Designing a Helical Minibinder Against NreA

A protein surface that mixes charged and nonpolar side chains poses a double problem. A binder must cover the nonpolar groups closely, and it must compensate any charged group that it deprives of water. The largely helical site considered here, on NreA from Ruegeria, is such a surface. All structures and outcomes below are computed, so each change in binding is a prediction and not a measurement.

The target sequence is MTTHAHKSHPQITARLKRAHGHLAKVITMLEDQAPCTDIAQQLFAVEKALTNAKRALIHDHVDHCLSSETDDDGVEDFKTITKYL

The starting binder, 93 residues long, is GEEEKIVEKVLKKLEEESEKILKKYIKKMKKVDKKDEEAKDLVAENVENDLFDLFEKYWKKVQNLDSLDLQIKVHKHGVKIKKSAIKEVRAAN

Computed backbone of the complex, before any changes:
Amino acid sequence: MTTHAHKSHPQITARLKRAHGHLAKVITMLEDQAPCTDIAQQLFAVEKALTNAKRALIHDHVDHCLSSETDDDGVEDFKTITKYL
Amino acid sequence: GEEEKIVEKVLKKLEEESEKILKKYIKKMKKVDKKDEEAKDLVAENVENDLFDLFEKYWKKVQNLDSLDLQIKVHKHGVKIKKSAIKEVRAAN
């Protein structure tokens, strides 16, 4: 059964969609020549949102792959994906 | 051994510091309007984000250890803390 493996993906998608909309607003700020300090502040927030979406994805994957028996495939998956943390 | 001592200290610090984060967000959740589901979801997301920052701080101390079993132990503990904290914060309201 794989239906439960998808519960975190809608939440991660929603986080990414919000970050995408926020990035579009930052692009508009650049086009409108908003103050650079305001732009930097907003871009910093977008970067943080993307980082947290990535962390959520990786944590969910590791949780899924380590909930079964710890075999060589699960261990290699852990090593592979935690490189991106 | 040396790596076990490092992990023992990391796990203790994760517990201690995560409890402080948890208490902070329980207080914040109790102030949210019970009918405002969007605000409640935001508080839950914010506790997760603060816990991600905490986990990264200590993951950097263990990610290069020789023992993969010890790395997995720390990661599993971090995930467990996060899931439990989100559940407790949501239960506060």
């Amino acid at each position: 059964m794989t239906t439960h493996a998808h519960k975190s993906h809608p939440q991660i998608t929603a986080r990414l969609k919000r970050a995408h909309g926020h990035l579009a607003k930052v692009i508009t700020m650049l086009e409108d020549q908003a103050p650079c300090t305001d732009i930097a502040q907003q871009l910093f927030a977008v970067e943080k949102a993307l980082t947290n979406a990535k962390r959520a994805l990786i944590h969910d994957h590791v949780d899924h792959c380590l909930s079964s028996e710890t075999d060589d495939d699960g261990v290699e998956d852990f090593k592979t994906i935690t490189k991106y943390l | 051994g040396e790596e076990e001592k490092i992990v023992e200290k990391v796990l203790k610090k994760l517990e201690e510091e995560s409890e402080k984060i948890l208490k902070k967000y329980i207080k914040k959740m109790k102030k949210v309007d019970k009918k405002d589901e969007e605000a409640k979801d935001l508080v839950a997301e914010n506790v997760e984000n603060d816990l991600f920052d905490l986990f990264e701080k200590y993951w950097k101390k263990v990610q290069n250890l020789d023992s993969l079993d010890l790395q997995i132990k720390v990661h599993k503990h971090g995930v467990k803390i996060k899931k439990s904290a989100i559940k407790e914060v949501r239960a506060a309201n």

The binder meets the site with its second and third helices. In the starting model, the second runs past target Arg15, Arg18, Asn52 and Arg55, while the third lies against target Val62, Asp63, Phe78 and their neighbors. Each mutant is made from the best design so far, called the incumbent, and is compared with it.

When Glu45 to Pro and Glu48 to Met are introduced together, the predicted complex is far weaker. In the incumbent, binder Glu45 forms a salt bridge with target Arg18, and binder Glu48 with target Arg15. The mutant cannot be placed reliably on the target. Lost charge pairing and distortion of the second helix by proline are both plausible causes, but they cannot be separated here.

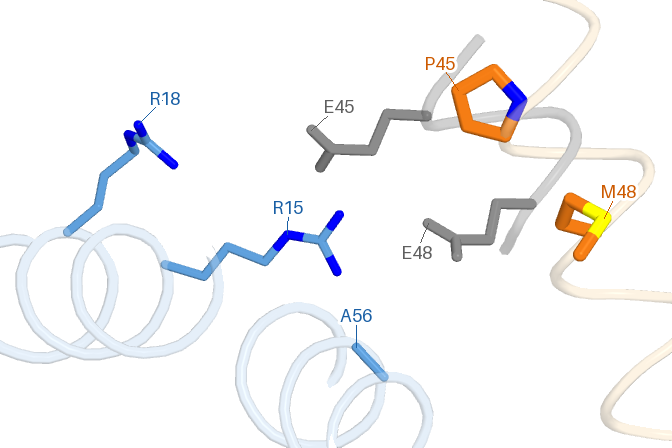
Glu45 to Pro and Glu48 to Met near target Arg15 and Arg18, with old side chains in gray, new ones in orange and target residues in blue. The close-ups each come from a single predicted structure, whose polar contacts are dashed; the description keeps to bonds found in a majority of the models.

After Leu68 to Val and Val79 to Ile, both in the third helix, the binder is predicted to hold the target more tightly than the incumbent does. Binder Val68 touches target Val75, Phe78 and Lys79, just as leucine did. At binder position 79, isoleucine stays against target Asp63 but exchanges target His59 for Val62. This more nonpolar pairing may explain the gain, although neither mutation is tested alone. Both are carried forward.

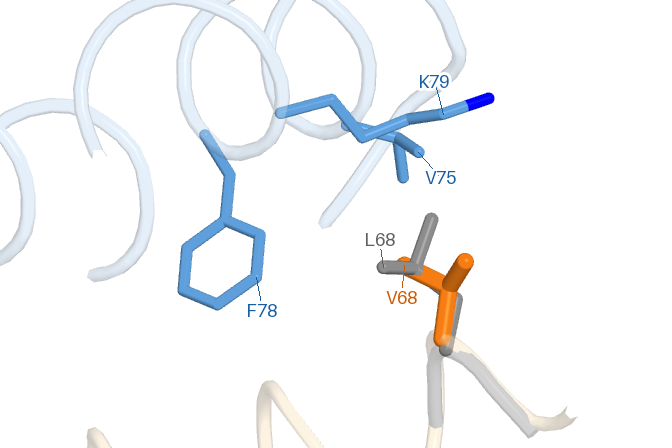
Leu68 to Val beside target Val75, Phe78 and Lys79.

Introducing Ile79 to Gln decreases the binder's computed affinity. Glutamine hydrogen-bonds to target His59 and Asp63 but gives up target Val62. Elsewhere, binder His75 gains a hydrogen bond to target His59, and binder Phe52 loses touch with target Asn52. New hydrogen bonds largely replace bonds to water, so they may not repay the loss of nonpolar contact.

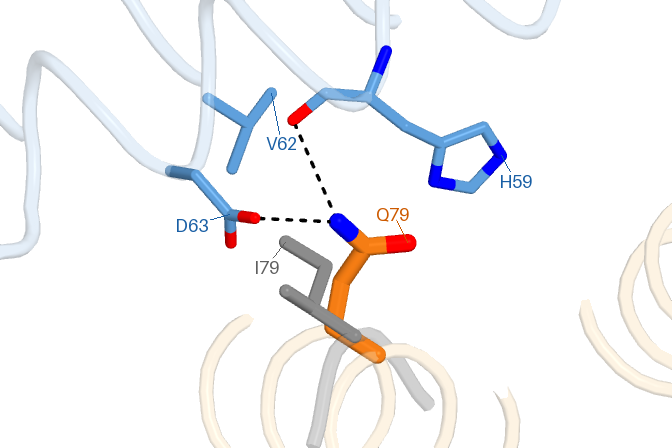
Ile79 to Gln beside target His59, Val62 and Asp63.

Relative to the incumbent, Glu56 to Lys is predicted to disfavor complex formation. This second-helix glutamate pairs with target Arg55, whereas lysine hydrogen-bonds to the backbone of target Leu85. Target His59 also gains a hydrogen bond from binder Lys82 and loses contact with binder Phe55. The likely cost is the replacement of a salt bridge by a positive charge near an arginine.

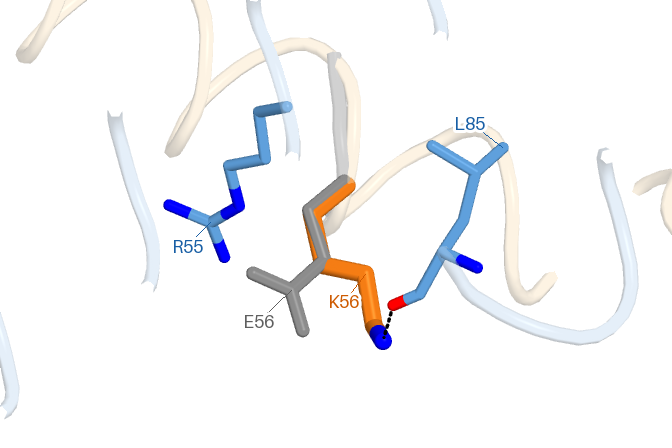
Glu56 to Lys with target Arg55 and Leu85.

Ile79 to Phe pushes predicted binding downward. The ring touches target Asp63 but, like glutamine, misses target Val62, and binder Phe52 again parts from target Asn52. Nonpolar character alone seems insufficient at this position, where the side chain probably also needs a shape that fits against the target valine.

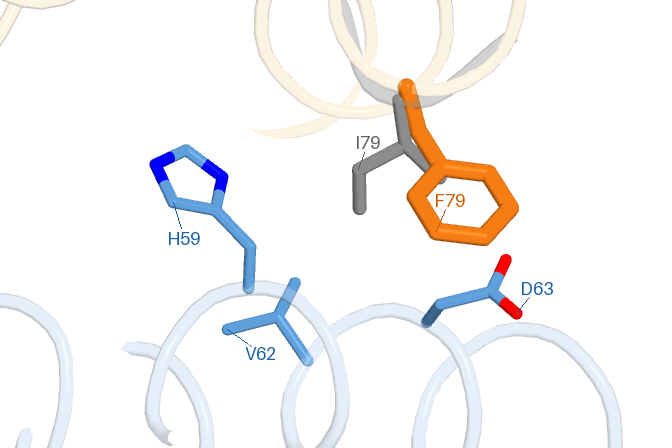
Ile79 to Phe beside target His59, Val62 and Asp63.

In the presence of Glu48 to Tyr, modelled binding is greatly diminished. The mutation removes the carboxylate that pairs with target Arg15, and no dependable bound arrangement emerges. Loss of charge may be compounded by the bulk of the ring, but there are no new contacts from which to judge.

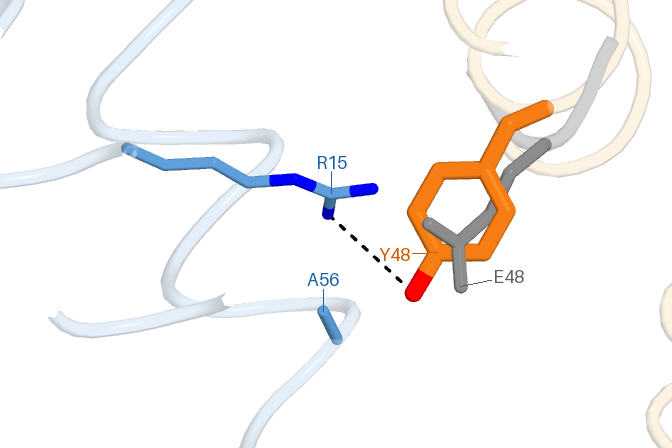
Glu48 to Tyr with target Arg15 and Ala56.

When Glu45 to Gln is introduced, the computed complex is weaker. In this incumbent, the glutamate forms salt bridges with target Arg15 and Arg18. Glutamine makes no lasting contact, and binder Asn49, a helical turn away, loses its hydrogen bond to target Arg15. Because the amide is nearly the same size as the acid, the comparison points to charge as the missing property.

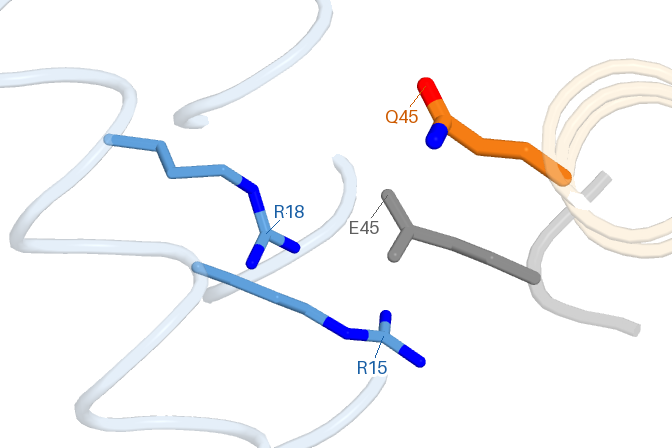
Glu45 to Gln near target Arg15 and Arg18.

After Glu45 to Arg and Val68 to Glu, the binder is expected to hold the target more loosely than the incumbent does. Binder Arg45 brings a positive charge close to target Arg18, where there was a salt bridge. Binder Glu68 gains a salt bridge to target Lys79 but leaves target Phe78. Either the repulsion or the lost nonpolar contact, or both, could outweigh the new ion pair.

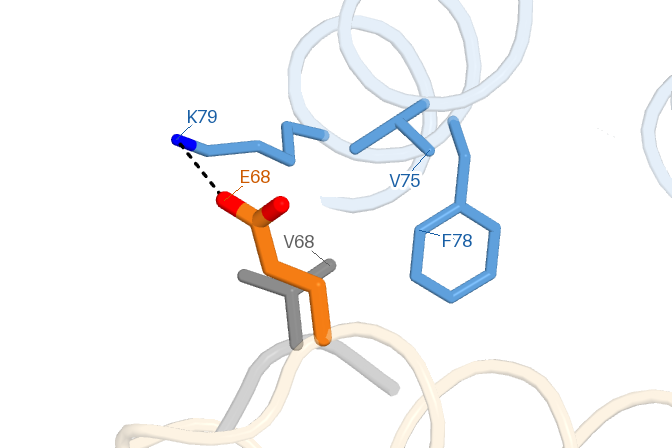
Val68 to Glu beside target Val75, Phe78 and Lys79.

Introducing Glu56 to Asp increases the predicted affinity. Aspartate, shorter by one methylene group, preserves the salt bridge with target Arg55 and also lies snugly against that residue. It probably presents the same charge with a closer fit and less flexibility to lose on binding. This mutant becomes the incumbent, carrying Asp56, Val68 and Ile79.

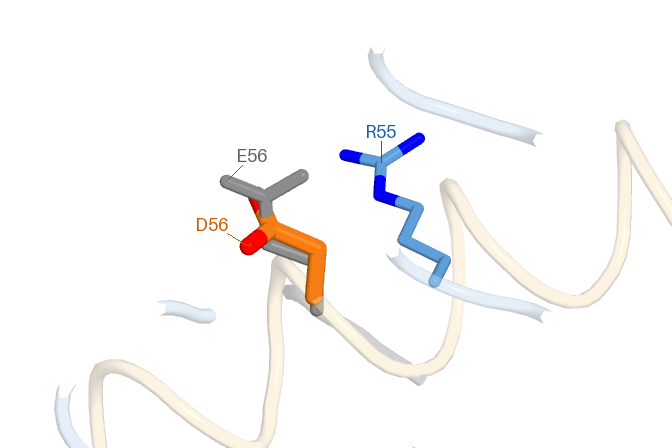
Glu56 to Asp beside target Arg55.

Relative to the new incumbent, Phe52 to Gln seems to leave modelled complex formation unaffected. The phenylalanine, on the second helix, rests against target Asn52, Arg55, Ala56 and His59. Glutamine still touches target Arg55 and His59, and it hydrogen-bonds to the side chain of target Asn52 and the backbone of target Asn52 and Ala56. Binder Glu45 gains a salt bridge to target Arg15, and binder Lys82 a hydrogen bond to target His59. These polar contacts may offset the loss of the ring. With no clear gain, Phe52 stays.

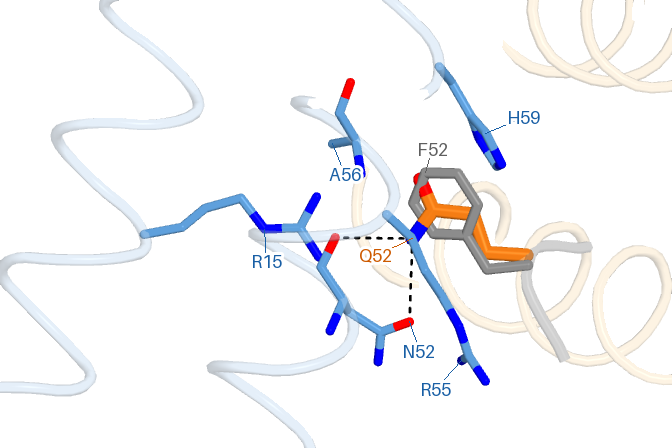
Phe52 to Gln among target Asn52, Arg55, Ala56 and His59.

Taken together, Asn49 to Asp and Val68 to Leu move predicted binding essentially nowhere. Binder Asp49 turns a hydrogen bond with target Arg15 into a salt bridge and hydrogen-bonds to target Asn52, while binder Glu45 also pairs with that arginine. Binder Leu68 has the same partners as valine. The mutations may each be neutral or may cancel, and neither is kept.

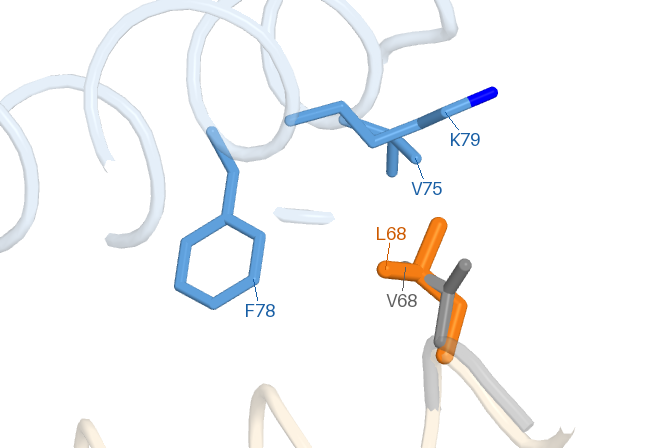
Val68 to Leu beside target Val75, Phe78 and Lys79.

In the presence of Glu45 to Asp, computed binding is diminished. The incumbent's glutamate lies along target Arg15 and reaches target Arg18, whereas aspartate pairs only with Arg15. The charge is unchanged, so reach appears to matter as well. The shortening that helps at binder position 56 is thus unfavorable here.

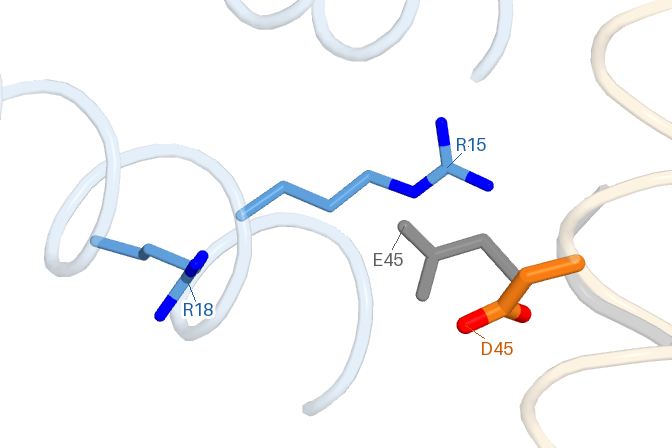
Glu45 to Asp near target Arg15 and Arg18.

When Gln71 to Leu is introduced, the predicted complex is about as tight as before. Either side chain rests on target Phe78 from the third helix, but in the mutant binder Trp59 loses its contact with that ring. Any benefit of a more nonpolar residue may be spent in this exchange. The incumbent keeps Gln71.

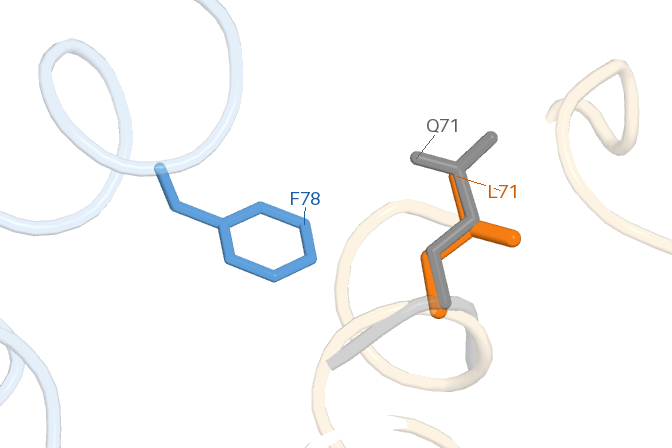
Gln71 to Leu beside target Phe78.

After Asp56 to Glu and Val68 to Trp, the modelled binder holds the target more loosely than the incumbent does. Glutamate retains the salt bridge to target Arg55 but not the close packing. Tryptophan meets the same target residues as valine, while binder Lys76 and Lys82 gain hydrogen bonds to the target's Leu66 backbone and His59, respectively. Undoing the favorable aspartate could account for the decline, so the effect of tryptophan remains uncertain.

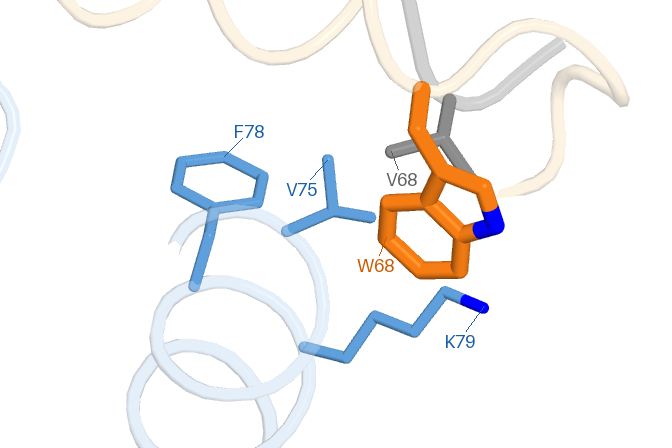
Val68 to Trp beside target Val75, Phe78 and Lys79.

Introducing Asp53 to Trp decreases the expected affinity. Binder Asp53 sits a turn from Asp56 on the second helix and likewise forms a salt bridge with target Arg55. Tryptophan only grazes the arginine, so its large surface apparently offers little in return for the lost charge pair.

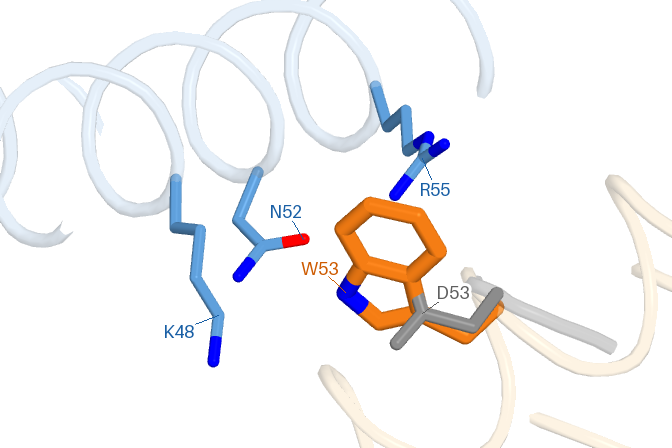
Asp53 to Trp near target Lys48, Asn52 and Arg55.

Relative to the incumbent, Asn49 to Arg is predicted to disfavor complex formation strongly. Asparagine hydrogen-bonds to target Arg15 and fits against target Asn52, whereas arginine merely brushes target Lys48 and Asn52. Packing is also lost between binder Glu45 and target Arg15, and between binder Phe52 and target Asn52. A long cation in this already positive region probably unsettles its neighbors too.

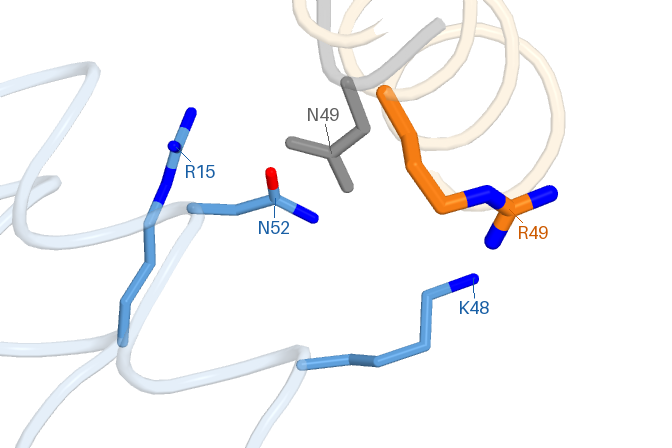
Asn49 to Arg near target Arg15, Lys48 and Asn52.

Glu48 to Leu pushes computed binding downward. The salt bridge to target Arg15 gives way to a glancing contact. Binder Glu45 now pairs with that arginine and binder Lys82 engages target His59, but these gains do not make up the difference. Leucine is less damaging than tyrosine, yet both results suggest a need for the carboxylate.

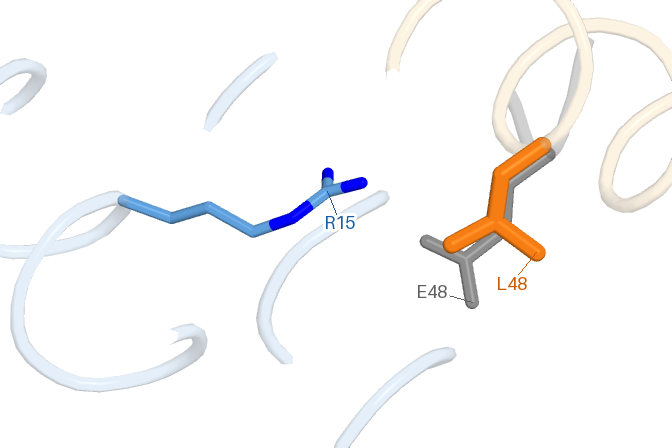
Glu48 to Leu beside target Arg15.

In the presence of His75 to Phe, predicted binding is enhanced. The histidine, on the third helix, touches target Val62, Phe78 and Thr82. Phenylalanine keeps these partners and extends to target His59 and Leu85. The slightly larger ring probably fills this mostly nonpolar patch better, and it has no polar nitrogens to strip of water. The mutation joins the incumbent.

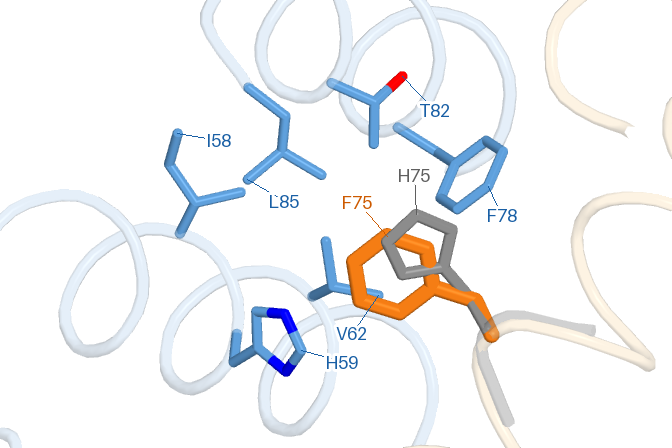
His75 to Phe among target Ile58, His59, Val62, Phe78, Thr82 and Leu85.

When Glu45 to Lys is introduced, the modelled complex is weaker. Glutamate lies against target Arg15 and pairs with target Arg18, but lysine finds no stable partner. As with glutamine, binder Asn49 also loses its hydrogen bond to target Arg15. The result again suggests that these arginines call for a negative charge, and the incumbent stands.

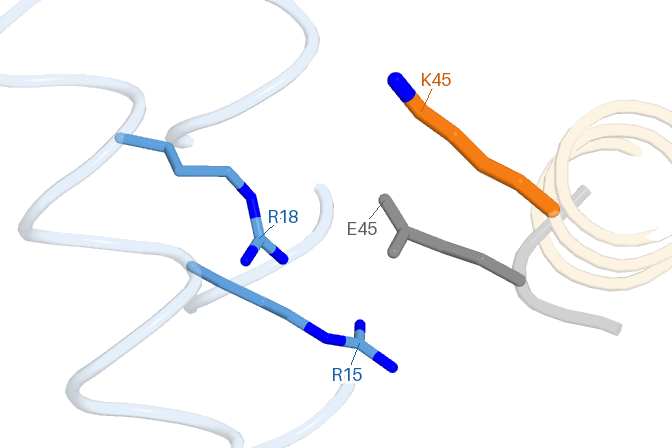
Glu45 to Lys near target Arg15 and Arg18.

The best design overall carries Glu56 to Asp, Leu68 to Val, His75 to Phe and Val79 to Ile. It is predicted to bind far better than the starting binder, and its interface is modelled with confidence.

Its sequence is GEEEKIVEKVLKKLEEESEKILKKYIKKMKKVDKKDEEAKDLVAENVENDLFDLFDKYWKKVQNLDSVDLQIKVFKHGIKIKKSAIKEVRAAN

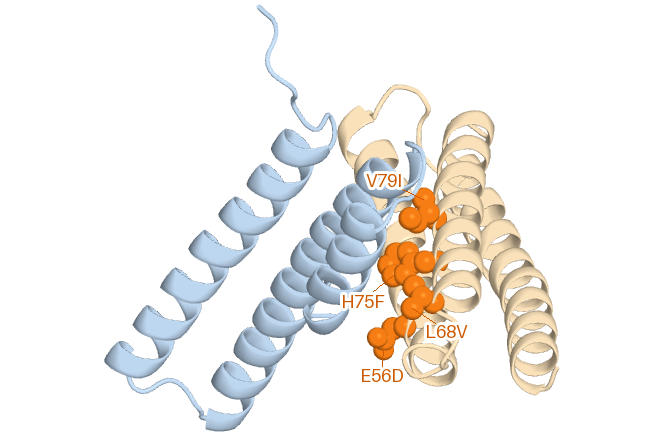
The final complex, with the target in pale blue, the binder in pale orange and the side chains that differ from the start as orange spheres.

On the binder's second helix, the predictions favor acids matched in length to the target's arginines: Glu45 reaching target Arg18, Glu48 paired with target Arg15, and Asp53 and Asp56 against target Arg55. Binder position 49 suits a small polar residue, with aspartate tolerated in the double mutant that contains it. Binder position 52 accepts phenylalanine or glutamine, and position 71 glutamine or leucine.

On the third helix, they favor nonpolar side chains of fitting shape. Binder Phe75 covers the patch around target Val62, Phe78 and Leu85, binder Ile79 meets target Val62, and a modest aliphatic residue at binder position 68 lies against target Phe78. Binder Trp59 also contacts this patch, and binder Lys83 pairs with target Asp63, although neither is tested by mutation.

The predictions argue against positive charge at binder positions 45, 49 and 56, against removing the acids at 45, 48 and 53, and against shortening Glu45. They also disfavor a polar amide or a bulky ring at binder position 79, where a close nonpolar fit appears to be worth more than added hydrogen bonds or size.